Mutational analysis of a minibinder against a GNAT family acetyltransferase

The target was a GNAT family acetyltransferase from unclassified Hyphomicrobiales.

Target sequence: MTGVPVGPRVGFRDLVPADTDAILDLWVAAWSAAMPMIDFEARREWFRDWLAQLRQEGFALRGAVEGKDGLDTDGPVIGFIALSPPRRHLDHIALKPDRWGSGLGAALLAEAKRLSPQGLVLDVNQANHRAVAFYEKQGFRRLRADRNPNSGLATWWYVWGDAEPPPRVASGE

Starting binder sequence: NPDEPVDLELIFKDEDLLEAIYEFLKANGVKEFKIEEKDGYYYVTVRASNKIIDNLFKAIEDFLKQ

A model of the two together, with the target as the first chain:
Amino acid sequence: MTGVPVGPRVGFRDLVPADTDAILDLWVAAWSAAMPMIDFEARREWFRDWLAQLRQEGFALRGAVEGKDGLDTDGPVIGFIALSPPRRHLDHIALKPDRWGSGLGAALLAEAKRLSPQGLVLDVNQANHRAVAFYEKQGFRRLRADRNPNSGLATWWYVWGDAEPPPRVASGE
Amino acid sequence: NPDEPVDLELIFKDEDLLEAIYEFLKANGVKEFKIEEKDGYYYVTVRASNKIIDNLFKAIEDFLKQ
Repeated sequence: MTGVPVGPRVGFRDLVPADTDAILDLWVAAWSAAMPMIDFEARREWFRDWLAQLRQEGFALRGAVEGKDGLDTDGPVIGFIALSPPRRHLDHIALKPDRWGSGLGAALLAEAKRLSPQGLVLDVNQANHRAVAFYEKQGFRRLRADRNPNSGLATWWYVWGDAEPPPRVASGE
Repeated sequence: NPDEPVDLELIFKDEDLLEAIYEFLKANGVKEFKIEEKDGYYYVTVRASNKIIDNLFKAIEDFLKQ
């Protein structure tokens, strides 16, 4: 590997309650990058409640941390995934906005595959064309259309390996 | 009180996010909203119940996840 650039070091670890403020900071940064004129710091407690709900639904958080010389897990949390291995369900990939296009999204998804090696299932809004392209590039295949029950928005279920979305509720009921 | 009306202003650049927000507002029967484009930003103002606003933020978060 002589002469090949070495990218930034990224390690992975489980995120625990002591990491909550780091997760909230990351979320505030990501939303602020998407909607820069809104004070998302003022909405921090809403996201704290969301994290609690995600945990109640059986999702664990796995964080990406930037490495430091000679020290384990010293670096800042720069991204995370929310994953339910028993359901093979990847709910969430989040990363700092300044890491978009850096390969971190692919690294987080590779970690999800490592943690759920038999397969993964996820949904994505059909309007989110960038995310659709990302998952297809990462070897996910489109399985079916669905609808987010809370928002009514159209979604795609995507699958990698051996995984199935939740069963559909019969329409017309 | 989840039924109390709230005023919200959203300001952003992403056209795909605008499409998702508009779909949400229509799907949820929100009647009091306005969409403007100014200086390369979209300005969406919404008056809706706290319950609907909470669900709107969940929909935006769902959109923003990778």

All structures and changes in binding were computed, and none was measured.

With Q to H at position 66, the binder's affinity was predicted to rise. At the binder's C-terminus, glutamine had only grazed target I93 and Y135. Histidine lay against target V124 and Y135 and hydrogen bonded to Y135 and the D123 backbone, while binder K65 gained a backbone hydrogen bond with target I93. A compact polar ring apparently suited this site, and the mutant became the reference.

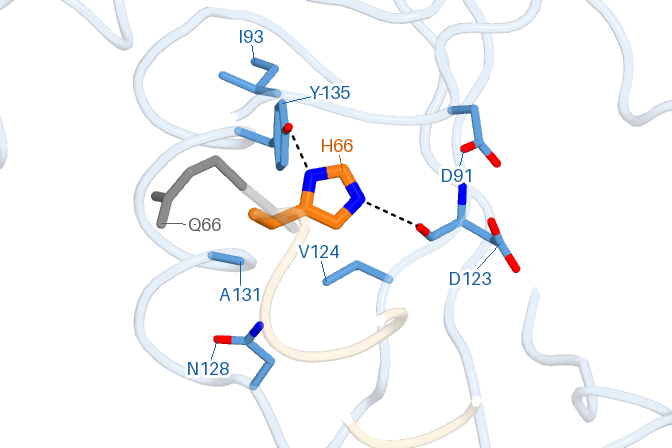
Q to H at position 66 near target D123, V124 and Y135, with the old side chain gray, the new one orange and target residues blue. The close-ups each come from a single predicted structure, whose polar contacts are dashed; a bond that most other predictions lack is treated as absent in the text.

Checked in silico, E to I at position 61 looked like a downgrade. In the binder's second helix, glutamate had contacted target W31, W46 and W50, whereas isoleucine met W27 and W46. Its short, branched shape may have fitted this aromatic patch poorly despite being hydrophobic. The reference was kept.

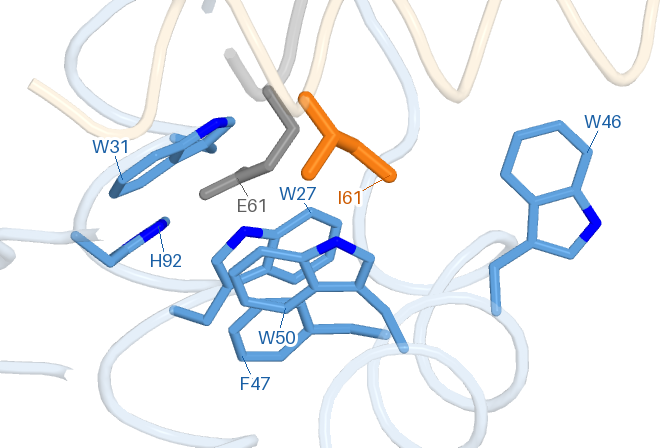
E to I at position 61, with target W27, W31, W46 and W50.

For predicted binding, combining D to T at position 16, E to F at position 23 and F to M at position 63 was very harmful. The original residues had contacted target H129, L153 and N128, respectively. The mutant could not be placed reliably on the target, so contacts offered no explanation, and it was discarded.

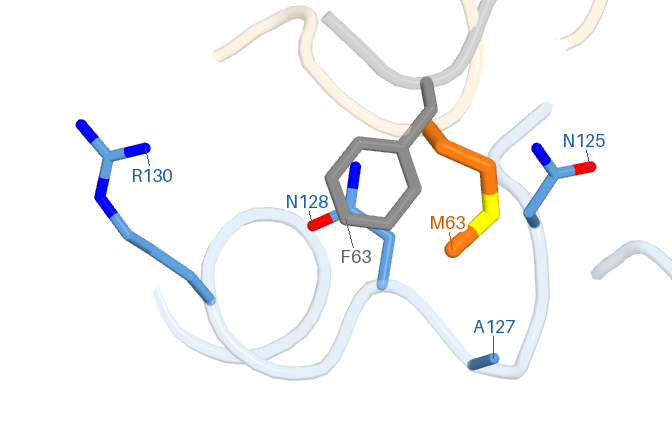
F to M at position 63, with target N125, A127 and N128.

Were the binder to carry H to Y at position 66, its affinity was expected to fall. Tyrosine rested against target I93, F134 and Y135 but gave up the V124 contact and the hydrogen bond to the D123 backbone. The larger ring probably could not reproduce the polar geometry of histidine, which was retained.

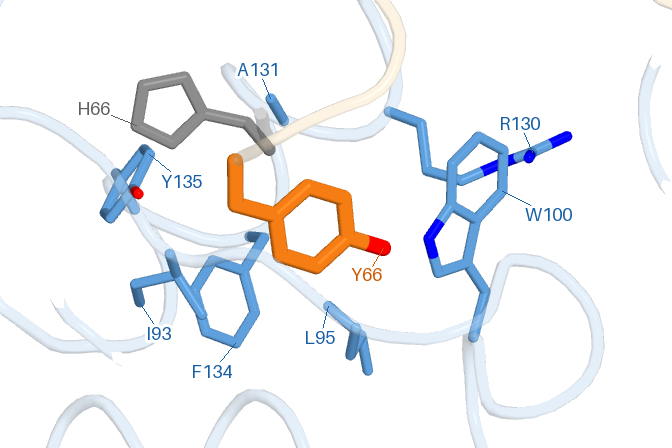
H to Y at position 66, with target I93, F134 and Y135.

In silico, F to L at position 57 appeared neutral. Both side chains reached from the second helix to target R43, suggesting that this contact did not require a ring. A salt bridge between binder D14 and target R130 disappeared without evident cost. The reference was unchanged.

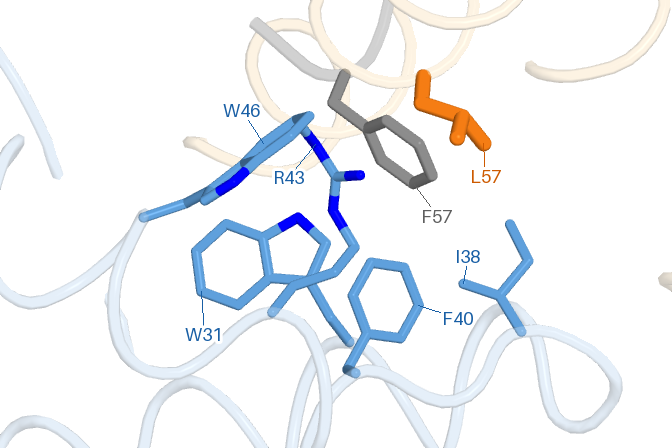
F to L at position 57, with target I38, R43 and W46.

For modelled binding, D to T at position 16, E to V at position 19 and F to W at position 57 were jointly harmful. Tryptophan added contacts with target I38 and W46. In the first helix, however, threonine lost the hydrogen bond to the target H129 backbone and valine left target A127. These losses may have outweighed the gains, and the set was dropped.

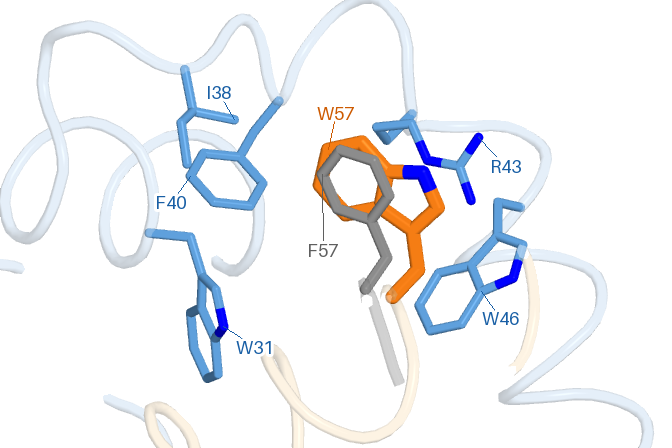
F to W at position 57, with target I38, R43 and W46.

With D to N at position 62, affinity was predicted to hold steady. This second-helix aspartate had hydrogen bonded to target N125 while lying near the negatively charged D123. Asparagine only brushed target N125 and N148, so relief of repulsion plausibly offset the lost bond. Aspartate stayed.

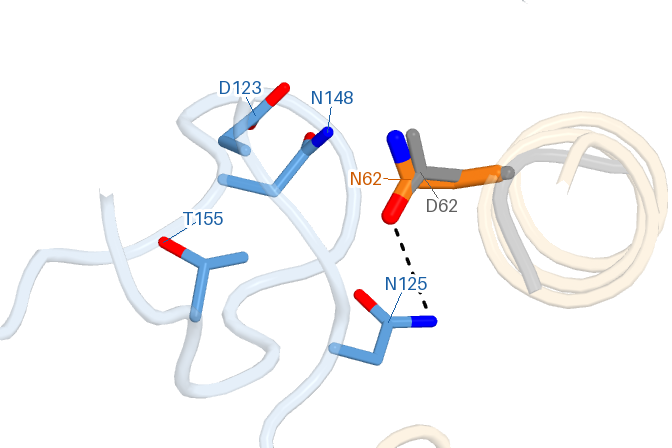
D to N at position 62, with target D123, N125 and N148.

When modelled, F to I at position 12, E to D at position 61 and K to R at position 65 amounted to a downgrade. Binder position 12, in the first strand, still touched target M35. The shorter aspartate kept target W31 but lost W46 and W50. Arginine hydrogen bonded to the target D91 backbone but lacked lysine's salt bridge to D91 and backbone bond with I93. Either set of losses could have contributed, and the reference stood.

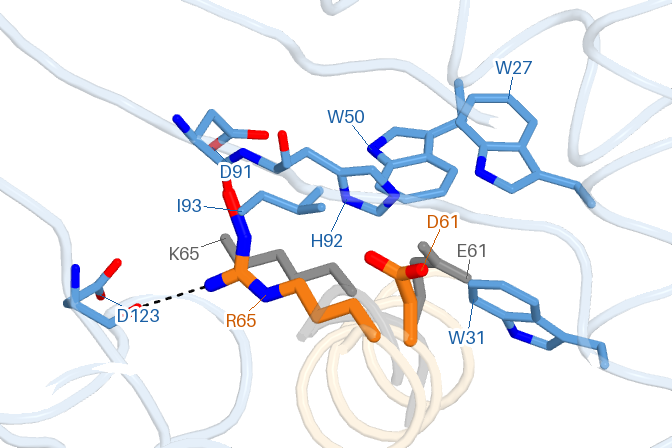
K to R at position 65 and E to D at position 61, with target W31, W50, D91 and I93.

For computed binding, I to L at position 11 with F to A at position 63 was severely detrimental. Isoleucine had contacted target M37 and phenylalanine target N128, but the mutant gave no dependable bound structure and was set aside. Both mutants lacking F63 had behaved this way, which implicated its ring without isolating it.

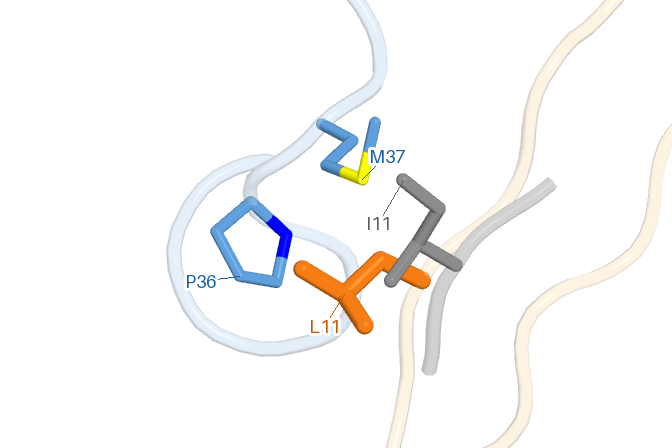
I to L at position 11, with target P36 and M37.

A binder carrying F to V at position 24 was expected to lose affinity. In the first helix, phenylalanine had only skimmed target S151 and L153, and valine made firmer contact with L153. The cost was perhaps indirect, since binder E23 lost its hydrogen bond to the target A154 backbone and binder I60 left target W31. Phenylalanine was kept.

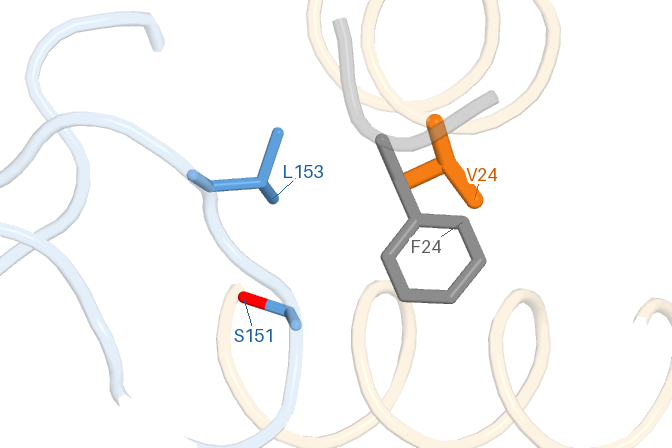
F to V at position 24, with target S151 and L153.

Checked computationally, L to M at position 64 looked like an upgrade. Both second-helix side chains sat against target W31 and A34, but binder K65 now reached target W50, and binder H66 gained a backbone hydrogen bond with target R130. Flexible methionine may have let the helix end settle more closely. This mutant became the reference.

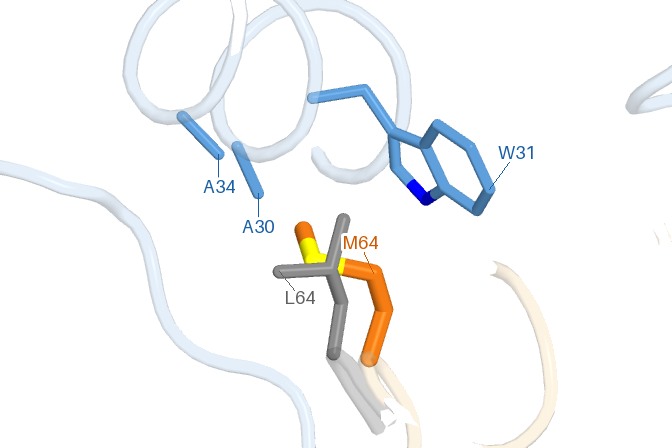
L to M at position 64, with target A30, W31 and A34.

For predicted binding, D to N at position 16 with E to F at position 61 was beneficial. Asparagine still touched target H129 but lost the hydrogen bonds to the H129 and R130 backbone. Phenylalanine gave up a hydrogen bond to target W50, stayed against W31 and W50, and added W27 and H92. A ring among aromatic neighbours was a plausible source of the gain, although neither mutation was tested alone. Both entered the reference.

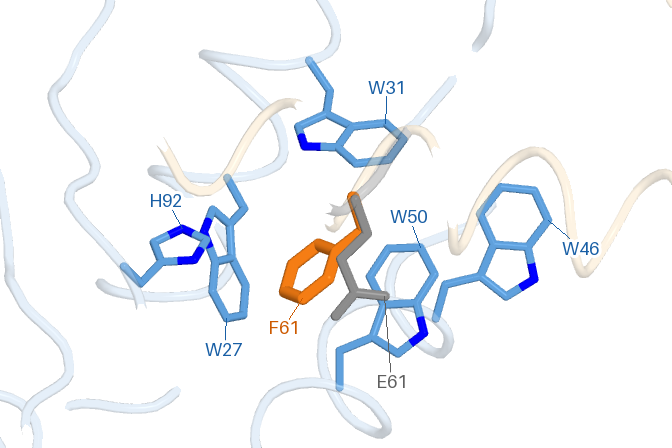
E to F at position 61, with target W27, W31, W50 and H92.

With I to V at position 11 and F to L at position 57, affinity was predicted to fall. Valine preserved the contact with target M37. Binder F57 had by now spread across target I38, F40 and W46, of which leucine kept only W46, possibly explaining why a previously tolerated mutation fared worse in this pair. Neither was adopted.

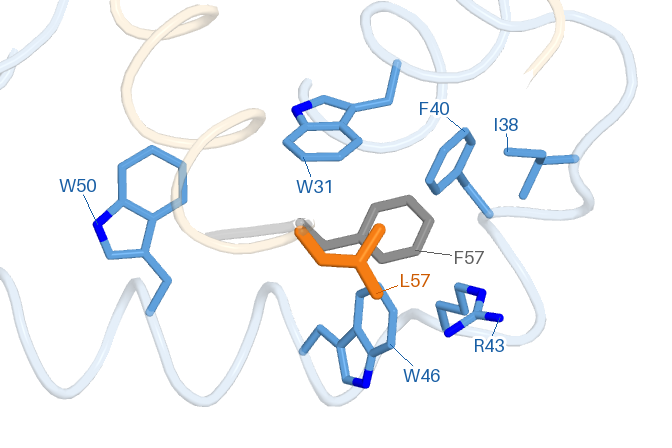
F to L at position 57, with target I38, F40 and W46.

In silico, N to D at position 16, M to L at position 64 and H to Q at position 66 together looked like a large downgrade. Aspartate regained its bond to the target H129 backbone, and leucine still met target W31. Glutamine kept hydrogen bonds to target D123 and Y135 but lost those to D91 and R130, along with the packing against Y135. Binder I60 also left target W31. A loosened C-terminal end was a likely cause, and the reference was retained.

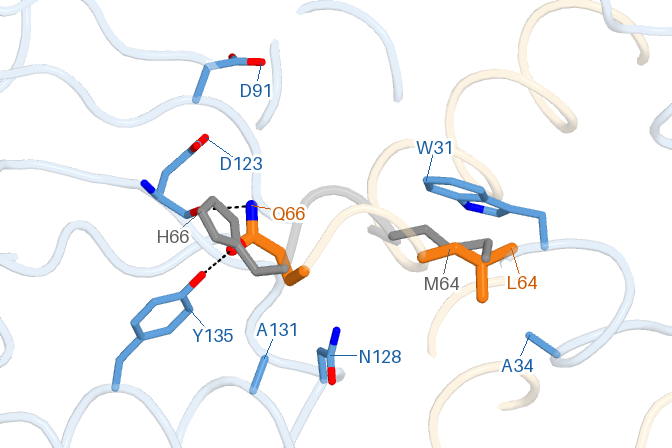
H to Q at position 66 and M to L at position 64, with target W31, D91, D123 and Y135.

For modelled binding, the combination of N to D at position 16, A to V at position 27 and K to N at position 58 was beneficial. Aspartate restored hydrogen bonds to the backbone of target H129 and R130, at the start of a helix, where negative charge is often favorable. In the binder's first helix, valine reached target G152, whereas alanine had only grazed S151. Position 58 exchanged a marginal contact with target W50 for one with W46. The contributions were not separated, and all entered the reference.

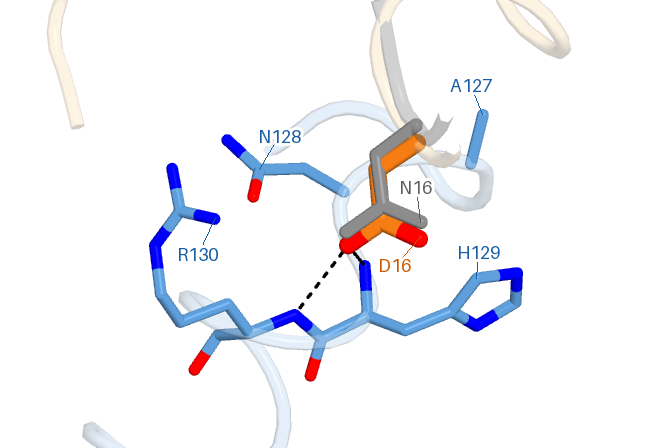
N to D at position 16, with target N128, H129 and R130.

Were the binder to carry I to V at position 11 alone, its affinity was expected to hold steady. Either side chain contacted target M37, and isoleucine was kept. This pointed toward leucine 57 as the liability in the earlier pair, although the reference had since changed.

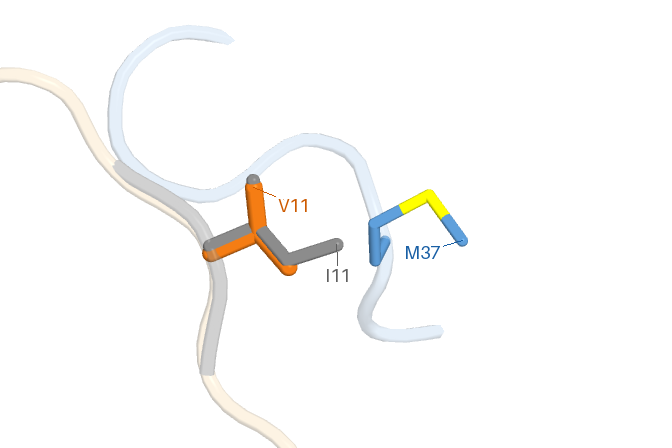
I to V at position 11, with target M37.

The best design differed from the start by V27, N58, F61, M64 and H66. It was predicted to bind far better, with a confidently modelled interface.

Final binder sequence: NPDEPVDLELIFKDEDLLEAIYEFLKVNGVKEFKIEEKDGYYYVTVRASNKIIDNLFNAIFDFMKH

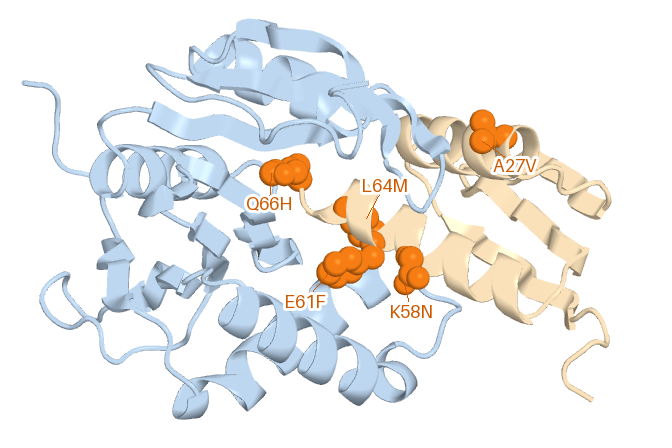
The final complex, with the target pale blue, the binder pale orange and side chains that differ from the start as orange spheres.

Overall, the predictions favored an interface carried by the binder's second helix and C-terminus. Aromatic F57 and F61, aliphatic I60 and flexible M64 covered the hydrophobic surface around target W31, I38 and W50. Binder F63 lay against target N128, binder K65 supplied a positive charge to target D91, and binder H66 combined packing with hydrogen bonds at target D123 and Y135. Support came from hydrophobic binder residues 11, 12 and 17 over target M35 and M37, and from binder carboxylates D16 and E23 bonding to the target backbone. The predictions disfavored isoleucine at position 61, tyrosine at 66 and valine at 24 and, on the weaker evidence of combined mutations, replacement of F63 or K65.